# Minibinder mutations against a bacterial CdiI immunity protein domain

Target, a bacterial CdiI immunity protein domain-containing protein: MAEKSEKSDYQDLLEELDAYLSWPEGSPAVYNYYESYIALETRDELSKYRLTDELIELDKQIIRGLKKYTAEVNRKYVDDDPLEKWWWHLDKIQNGTYPPELLPDYLQVEYFKLHPHLKRP

Starting binder: PTTEERLQRAEDLVDNNPGLSLAELSATLQEVFRILDAIEEEGLPEEVFRRALDLVKKIRKMQRQQ

Folding the sequences together gives this model.
């Protein structure tokens, strides 16, 4: 098994997140609570790296998926995390109580699509 | 067996058998999900919960590498 560089470690994390976000969409298997938690830990690890177009697209997929899934994705394990780490507060994003100004601009668009009645700042 | 014994057995299976098939990995993953449910129901320490999550990640990585 070949060892990978640090940039390759970043690509491994992106592939891991993509696999978790895409697998329930293309499979009859139900999106699993523990796997969604792991996916968001992967997203948390990715927050240590620069934002890329690839990560931006995965972030959008996270928000878009909330309409389809009513899972209690983060509620139990993550109430202590700062609101700026939006990926730990998907329950608030899903129900429309998350402050939109704390989202990156590219996610605010997706959030208002999810909640068309929210007032934009 | 106790929940912690079940977890240890699953960890040993994965760690000692790098050649597990996709079907075997999938079956083991489903057992680890049941172990996670049991960990939460029994109120076991957070480090036990973390061990089980780490095993899920390991199994998924092995599946993706095939």
């Amino acid at each position: 098994m070949a060892e990978k560089s640090e940039k390759s470690d970043y690509q491994d994390l992106l592939e891991e997140l993509d696999a978790y976000l895409s697998w329930p969409e293309g499979s009859p298997a139900v999106y699993n609570y523990y796997e969604s938690y792991i996916a968001l830990e992967t997203r948390d690890e990715l927050s240590k790296y620069r934002l890329t177009d690839e990560l931006i697209e995965l972030d959008k997929q996270i928000i878009r998926g909330l309409k389809k899934y009513t899972a209690e994705v983060n509620r139990k394990y993550v109430d202590d995390d700062p609101l700026e780490k939006w990926w730990w507060h998907l329950d608030k994003i899903q129900n429309g109580t998350y402050p939109p100004e704390l989202l990156p601009d590219y996610l605010q668009v997706e959030y208002f699509k999810l909640h068309p009645h929210l007032k934009r700042p | 067996p106790t929940t912690e014994e079940r977890l240890q057995r699953a960890e040993d299976l994965v760690d000692n058998n790098p050649g597990l098939s996709l079907a075997e990995l999938s079956a083991t993953l489903q057992e680890v999900f049941r172990i996670l449910d049991a960990i939460e129901e029994e109120g076991l320490p957070e480090e036990v919960f973390r061990r089980a999550l780490d095993l899920v990640k390991k199994i998924r990585k092995m599946q993706r590498q095939q």

All structures and binding changes here are computed predictions, not measurements.

## 1. Mutant F33W/F49Y

The predicted effect of F33W/F49Y is a decrease in binding. In the parent sequence, Phe33 on the binder's second helix rests against target Asn32, Tyr34 and Glu35. Tryptophan keeps only Glu35, to which it adds a hydrogen bond. On the third helix, Tyr49 retains phenylalanine's contact with target Tyr34 and also reaches Tyr77. The lost packing may outweigh these gains, but neither mutation can be blamed alone.

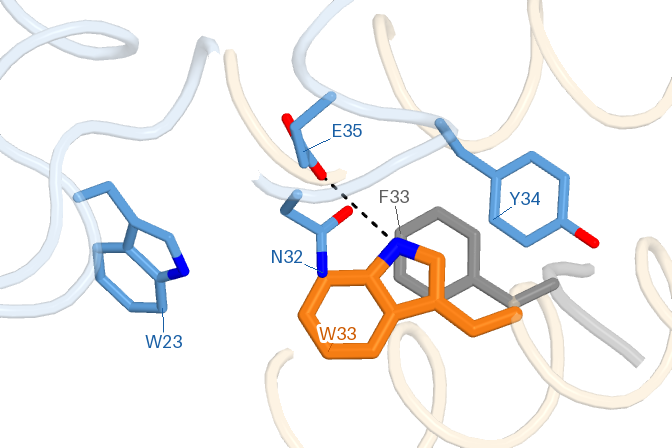
F33W, with the old side chain in gray, the new one in orange, and target Trp23, Asn32, Tyr34 and Glu35 in blue. Dashes in these pictures mark polar contacts in a single prediction; the text goes by what most predictions agree on, which may be fewer bonds.

## 2. Mutant L36M/V56I

According to the structural model, L36M/V56I decreases binding to the target. Binder position 36, on the second helix, touches target Tyr34 as either leucine or methionine. Position 56, on the third, touches target Ile38 as either valine or isoleucine. Both mutations keep the same partners, so the contacts do not explain the loss, and the starting residues stay.

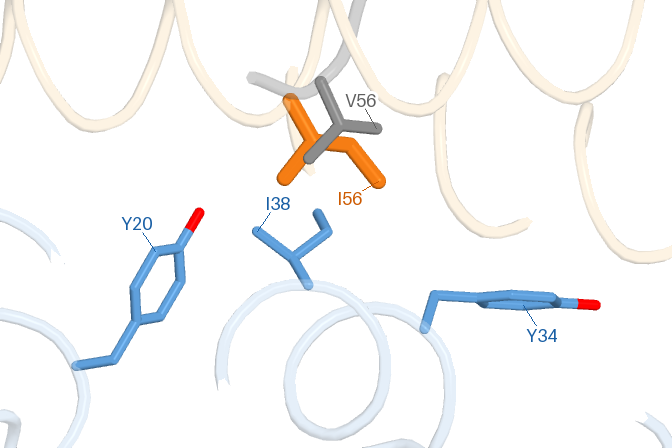
V56I beside target Tyr20, Tyr34 and Ile38.

## 3. Mutant F49V

The F49V change is predicted to hurt binding badly. The binder's Phe49 lies against the ring of target Tyr34, whereas with valine the model cannot place the binder reliably. A short, branched side chain probably cannot span the distance that the aromatic ring covers, and valine is also less favorable in a helix.

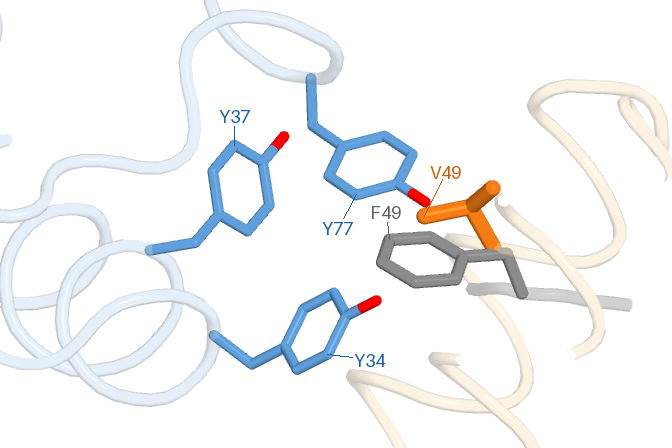
F49V with target Tyr34, Tyr37 and Tyr77.

## 4. Mutant L53V

The modelled complex bearing L53V is likely much looser than that of the parent sequence. Leu53, on the binder's third helix, nestles among target Tyr34, Tyr37 and Ile38. Valine, one carbon shorter, keeps Ile38 and loses both tyrosines. Being hydrophobic is apparently not enough here: the side chain also needs the reach to fill the space between all three.

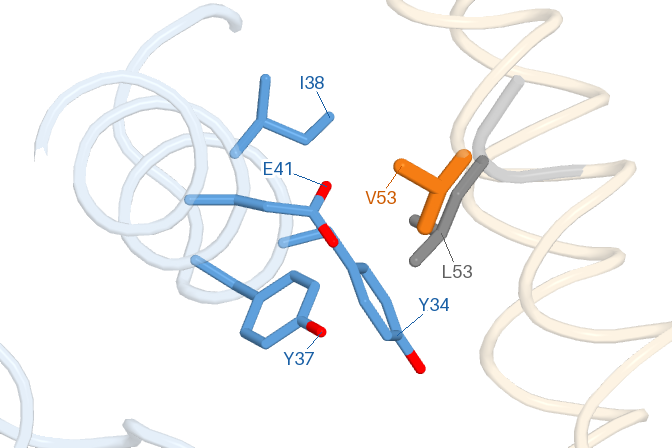
L53V among target Tyr34, Tyr37, Ile38 and Glu41.

## 5. Mutant Q65E

Modeling suggests that, with Q65E, the binder retains about the same affinity for the target. Position 65 is at the far end of the binder's third helix, and neither glutamine nor glutamate makes a lasting contact with the target. The added charge seems to matter little there, and the mutation is not carried forward.

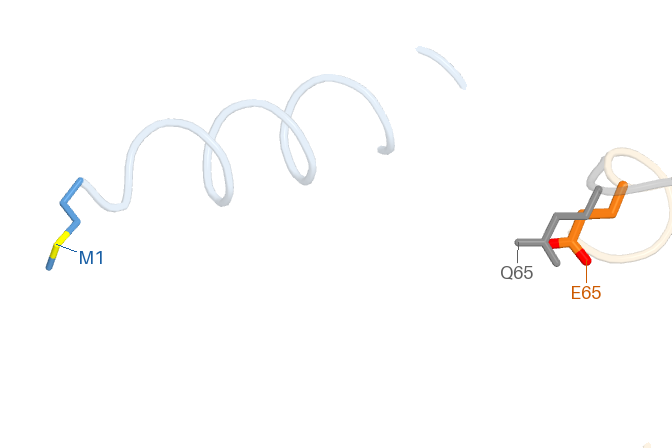
Q65E with target Met1.

## 6. Mutant F49L

For F49L, the computed change in binding is a decrease. Leucine touches target Tyr77 in place of phenylalanine's partner, Tyr34, and the binder's Asp37 also stops packing against Tyr34. The penalty is milder than with valine, which fits leucine replacing more of the ring's bulk. Phenylalanine may both cover Tyr34 and help seat the neighboring helix against it.

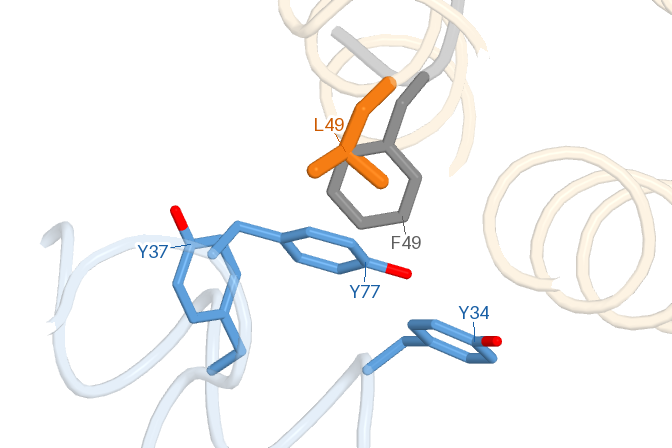
F49L near target Tyr34, Tyr37 and Tyr77.

## 7. Mutant F33M/D37F

In the structural model, F33M/D37F weakens binding. Both mutations are on the binder's second helix. Met33 keeps target Tyr34 and Glu35 but loses Asn32. Asp37 packs against target Tyr34 and makes two hydrogen bonds to it, of which Phe37 preserves only the one involving backbone. Removing a polar partner of Tyr34 is a plausible cost, though it cannot be separated from the change at position 33.

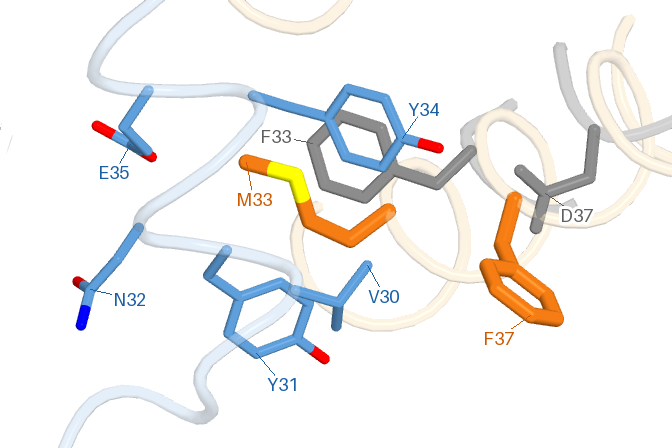
F33M/D37F with target Val30, Tyr31, Asn32, Tyr34 and Glu35.

## 8. Mutant F33W/K57R

The F33W/K57R change is expected to help binding. On the binder's third helix, Lys57 touches only target Ile38. Arginine keeps that contact, packs against Glu16 and forms salt bridges with Glu16 and Glu45, as suits a broad, positively charged group that can hydrogen-bond in several directions. Trp33 gives up target Tyr34 but gains Ala29, keeps Asn32 and Glu35, and hydrogen-bonds to Glu35.

F33W also appeared in the first mutant, where predicted binding fell, so either its accompanying mutation or the combination matters. Both mutations enter the parent sequence.

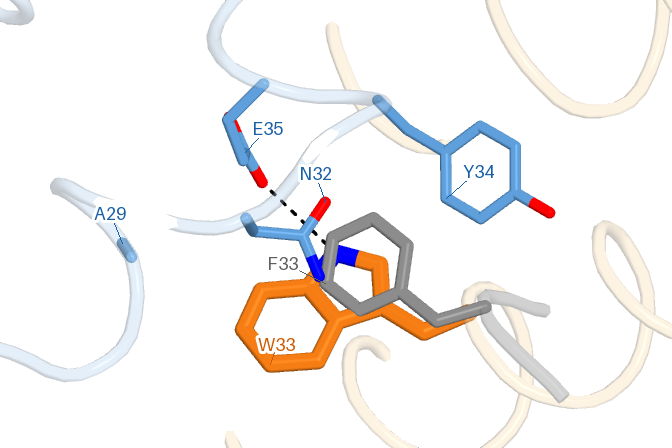
F33W beside target Ala29, Asn32, Tyr34 and Glu35.

## 9. Mutant L29F/F49W

With L29F/F49W, the predicted complex is likely far looser than with the parent sequence. Leu29, on the binder's second helix, only grazes target Glu35, while Phe49 now sits against target Tyr34, Tyr37 and Tyr77. The mutant yields no dependable binding arrangement. Tryptophan may be too large for this cluster of tyrosines, or Phe29 may disturb the binder's own packing.

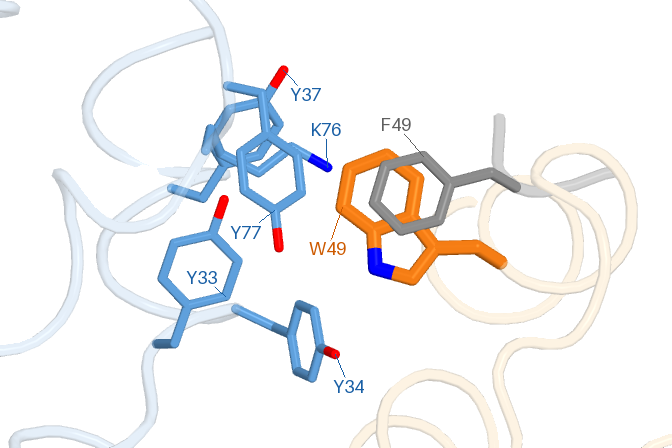
F49W with target Tyr33, Tyr34, Tyr37, Lys76 and Tyr77.

## 10. Mutant R57K/R60Y

Modeling suggests that R57K/R60Y costs the binder much of its affinity. Lys57 keeps target Ile38 but loses the links to Glu16 and Glu45. One helical turn along, the binder's Arg60 lies against target Trp23 and forms a salt bridge with Glu35. Tyrosine instead packs against Tyr20 and Glu35, with a hydrogen bond to the latter. Binder Trp33 also loses target Asn32. Giving up charge pairs at both positions probably suits this acidic surface poorly.

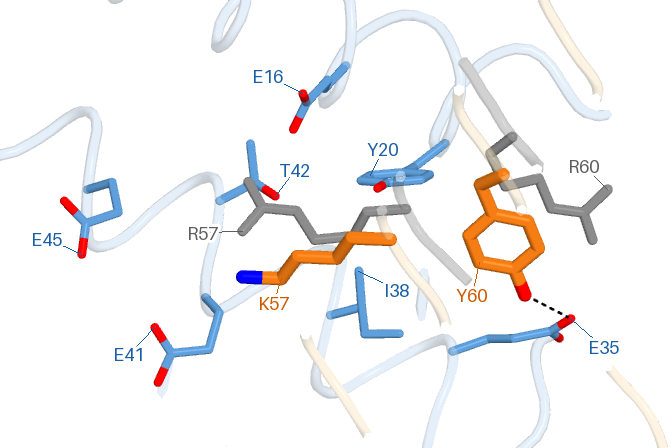
R57K/R60Y with target Glu16, Tyr20, Glu35, Ile38, Glu41, Thr42 and Glu45.

## 11. Mutant K61G/R64E

The predicted effect of K61G/R64E is a large decrease in binding. Near the end of the binder's third helix, Lys61 brushes target Asp12 and Arg64 rests on target Ala19. The model finds no trustworthy placement for the mutant. Those light contacts may understate the residues' role: the mutations remove two positive charges and add a negative one near target Asp12, Glu15 and Glu16. Glycine could also destabilize the helix.

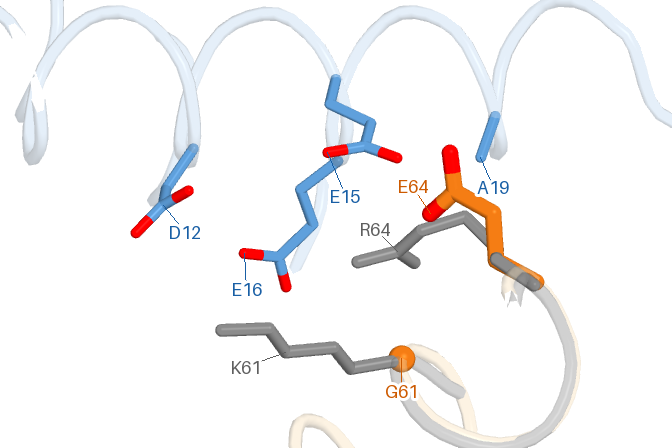
K61G/R64E laid onto the parent's pose, with target Asp12, Glu15, Glu16 and Ala19.

## 12. Mutant R57Y/R64Y

According to the structural model, R57Y/R64Y sharply decreases binding, and the mutant's position on the target is uncertain. In the parent sequence, Arg57 bridges target Glu16 and Glu45 while touching Ile38, and Arg64 meets target Ala19. Tyrosine offers bulk and a hydroxyl group but no positive charge, so the loss of those salt bridges is a likely contributor.

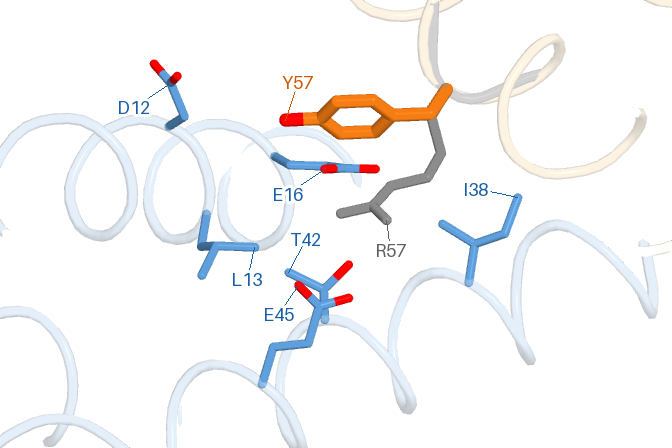
R57Y laid onto the parent's pose, with target Asp12, Leu13, Glu16, Ile38, Thr42 and Glu45.

## 13. Mutant F49R/R50E

The F49R/R50E change is predicted to hurt binding severely, leaving no convincing model of the complex. It replaces the binder's Phe49, which sits among target Tyr34, Tyr37 and Tyr77, with a flexible, charged side chain. It also turns Arg50, the salt-bridge partner of target Glu41, into a residue that should repel it. Either mutation could account for the result.

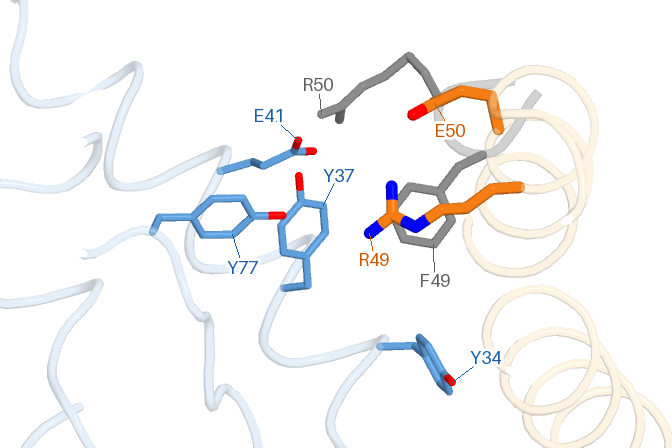
F49R/R50E with target Tyr34, Tyr37, Glu41 and Tyr77.

## 14. Mutant R57K

The modelled complex bearing R57K is likely much looser than that of the parent sequence. Lysine still touches target Ile38, but both salt bridges and the packing against Glu16 disappear. A new contact between binder Arg60 and target Tyr20 does not compensate.

Because Trp33 remains, this mutant isolates the value of Arg57 and shows that tryptophan alone does not deliver the earlier predicted gain. Charge is evidently insufficient: arginine's longer reach and wider tip probably let it engage both glutamates. This reversion could also explain the R57K/R60Y result, leaving the effect of Tyr60 unresolved.

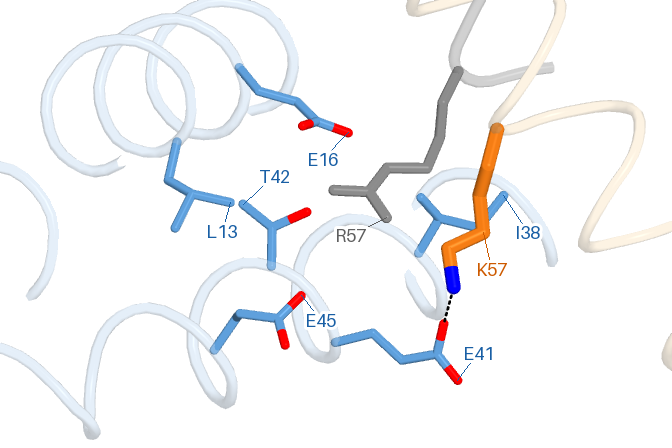
R57K with target Leu13, Glu16, Ile38, Glu41, Thr42 and Glu45.

## 15. Mutant W33K/R57K

Modeling suggests that, with W33K/R57K, the binder loses a great deal of affinity. Lysine replaces the Trp33 ring that covers target Ala29, Asn32 and Glu35, and again replaces the arginine between target Glu16 and Glu45. R57K alone still gave a defined complex, whereas this mutant does not. That hints that position 33 needs a broad packing surface more than a charge to pair with Glu35.

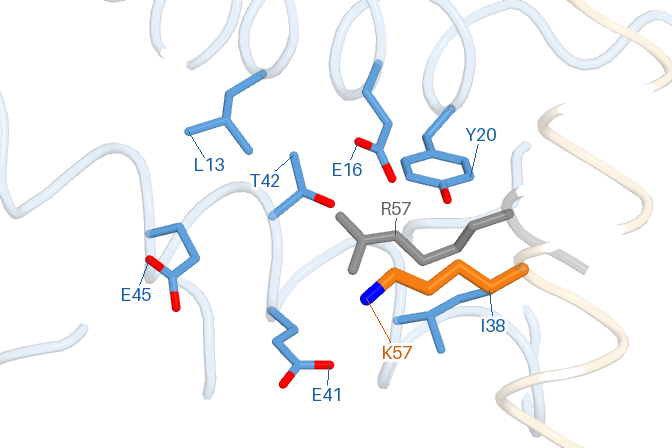
R57K near target Leu13, Glu16, Tyr20, Ile38, Glu41, Thr42 and Glu45.

## 16. Mutant Q63E

For Q63E, the computed change in binding is an increase. Position 63 lies late in the binder's third helix and has no persistent target contact as either glutamine or glutamate, so the contacts do not explain the gain. Glutamate might steady the helix by pairing with the binder's own basic residues, but that is conjecture. Q63E joins the parent sequence.

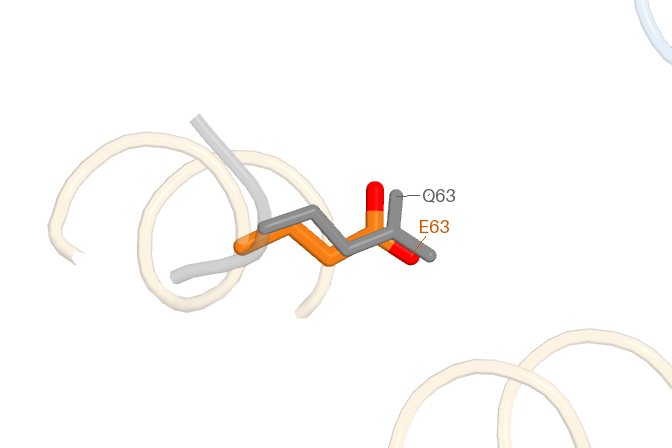
Q63E, with no target residue close enough to be drawn.

## 17. Mutant W33K/L53F

In the structural model, W33K/L53F greatly reduces binding, and no reliable complex emerges. The binder loses the Trp33 ring, which packs against target Ala29, Asn32 and Glu35 and hydrogen-bonds to Glu35. Phenylalanine may also crowd the space that Leu53 fills between target Tyr34, Tyr37 and Ile38. Since Lys33 is a suspect too, this does not establish a size limit at position 53. The parent sequence stands.

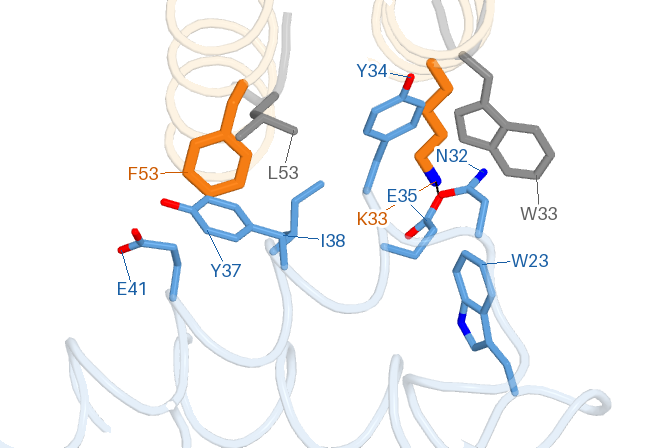
W33K/L53F with target Trp23, Asn32, Tyr34, Glu35, Tyr37, Ile38 and Glu41.

## The final design and what the target favors

The best design carries F33W/K57R/Q63E. It is predicted to bind far better than the starting binder, and its interface is modelled with confidence.

Final binder: PTTEERLQRAEDLVDNNPGLSLAELSATLQEVWRILDAIEEEGLPEEVFRRALDLVRKIRKMERQQ

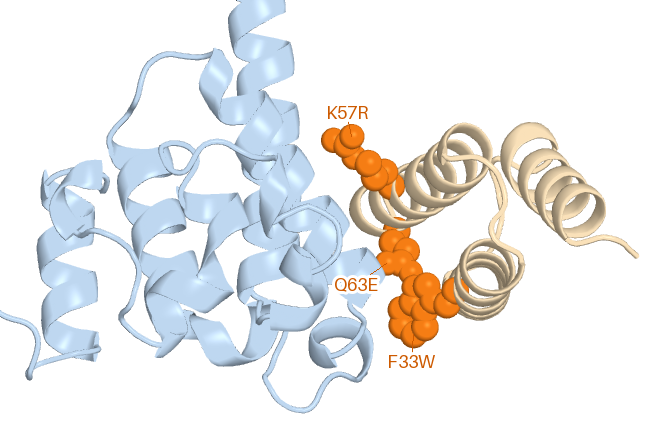
The final complex, with the target in pale blue, the binder in pale orange and the side chains that differ from the start as orange spheres.

The predictions favor a close hydrophobic fit around target Tyr34, Tyr37 and Ile38. Single mutations support the aromatic Phe49 and the reach of Leu53, with binder Leu36 and Val56 completing the patch. Binder Asp37 and Glu40 supply hydrogen bonds to target Tyr34, and Glu40 adds one to target Tyr33. At binder position 33, tryptophan offers both packing and a hydrogen bond to target Glu35, although its advantage over phenylalanine is not isolated.

Around this patch, the predictions favor arginines facing the target's glutamates. The evidence is clearest for binder Arg57, which bridges Glu16 and Glu45. Binder Arg50 pairs with Glu41, Arg60 pairs with Glu35 while lying against Trp23, and Arg64 rests against Glu16 in the final model. Away from the interface, glutamate is favored at binder position 63 for reasons that remain unclear.

The clearest things to avoid are smaller side chains at binder positions 49 and 53, and lysine at 57. Evidence from paired mutations also argues against lysine at 33, tyrosine, tryptophan or arginine at 49, and removing or reversing the positive charges that the third helix presents to the target.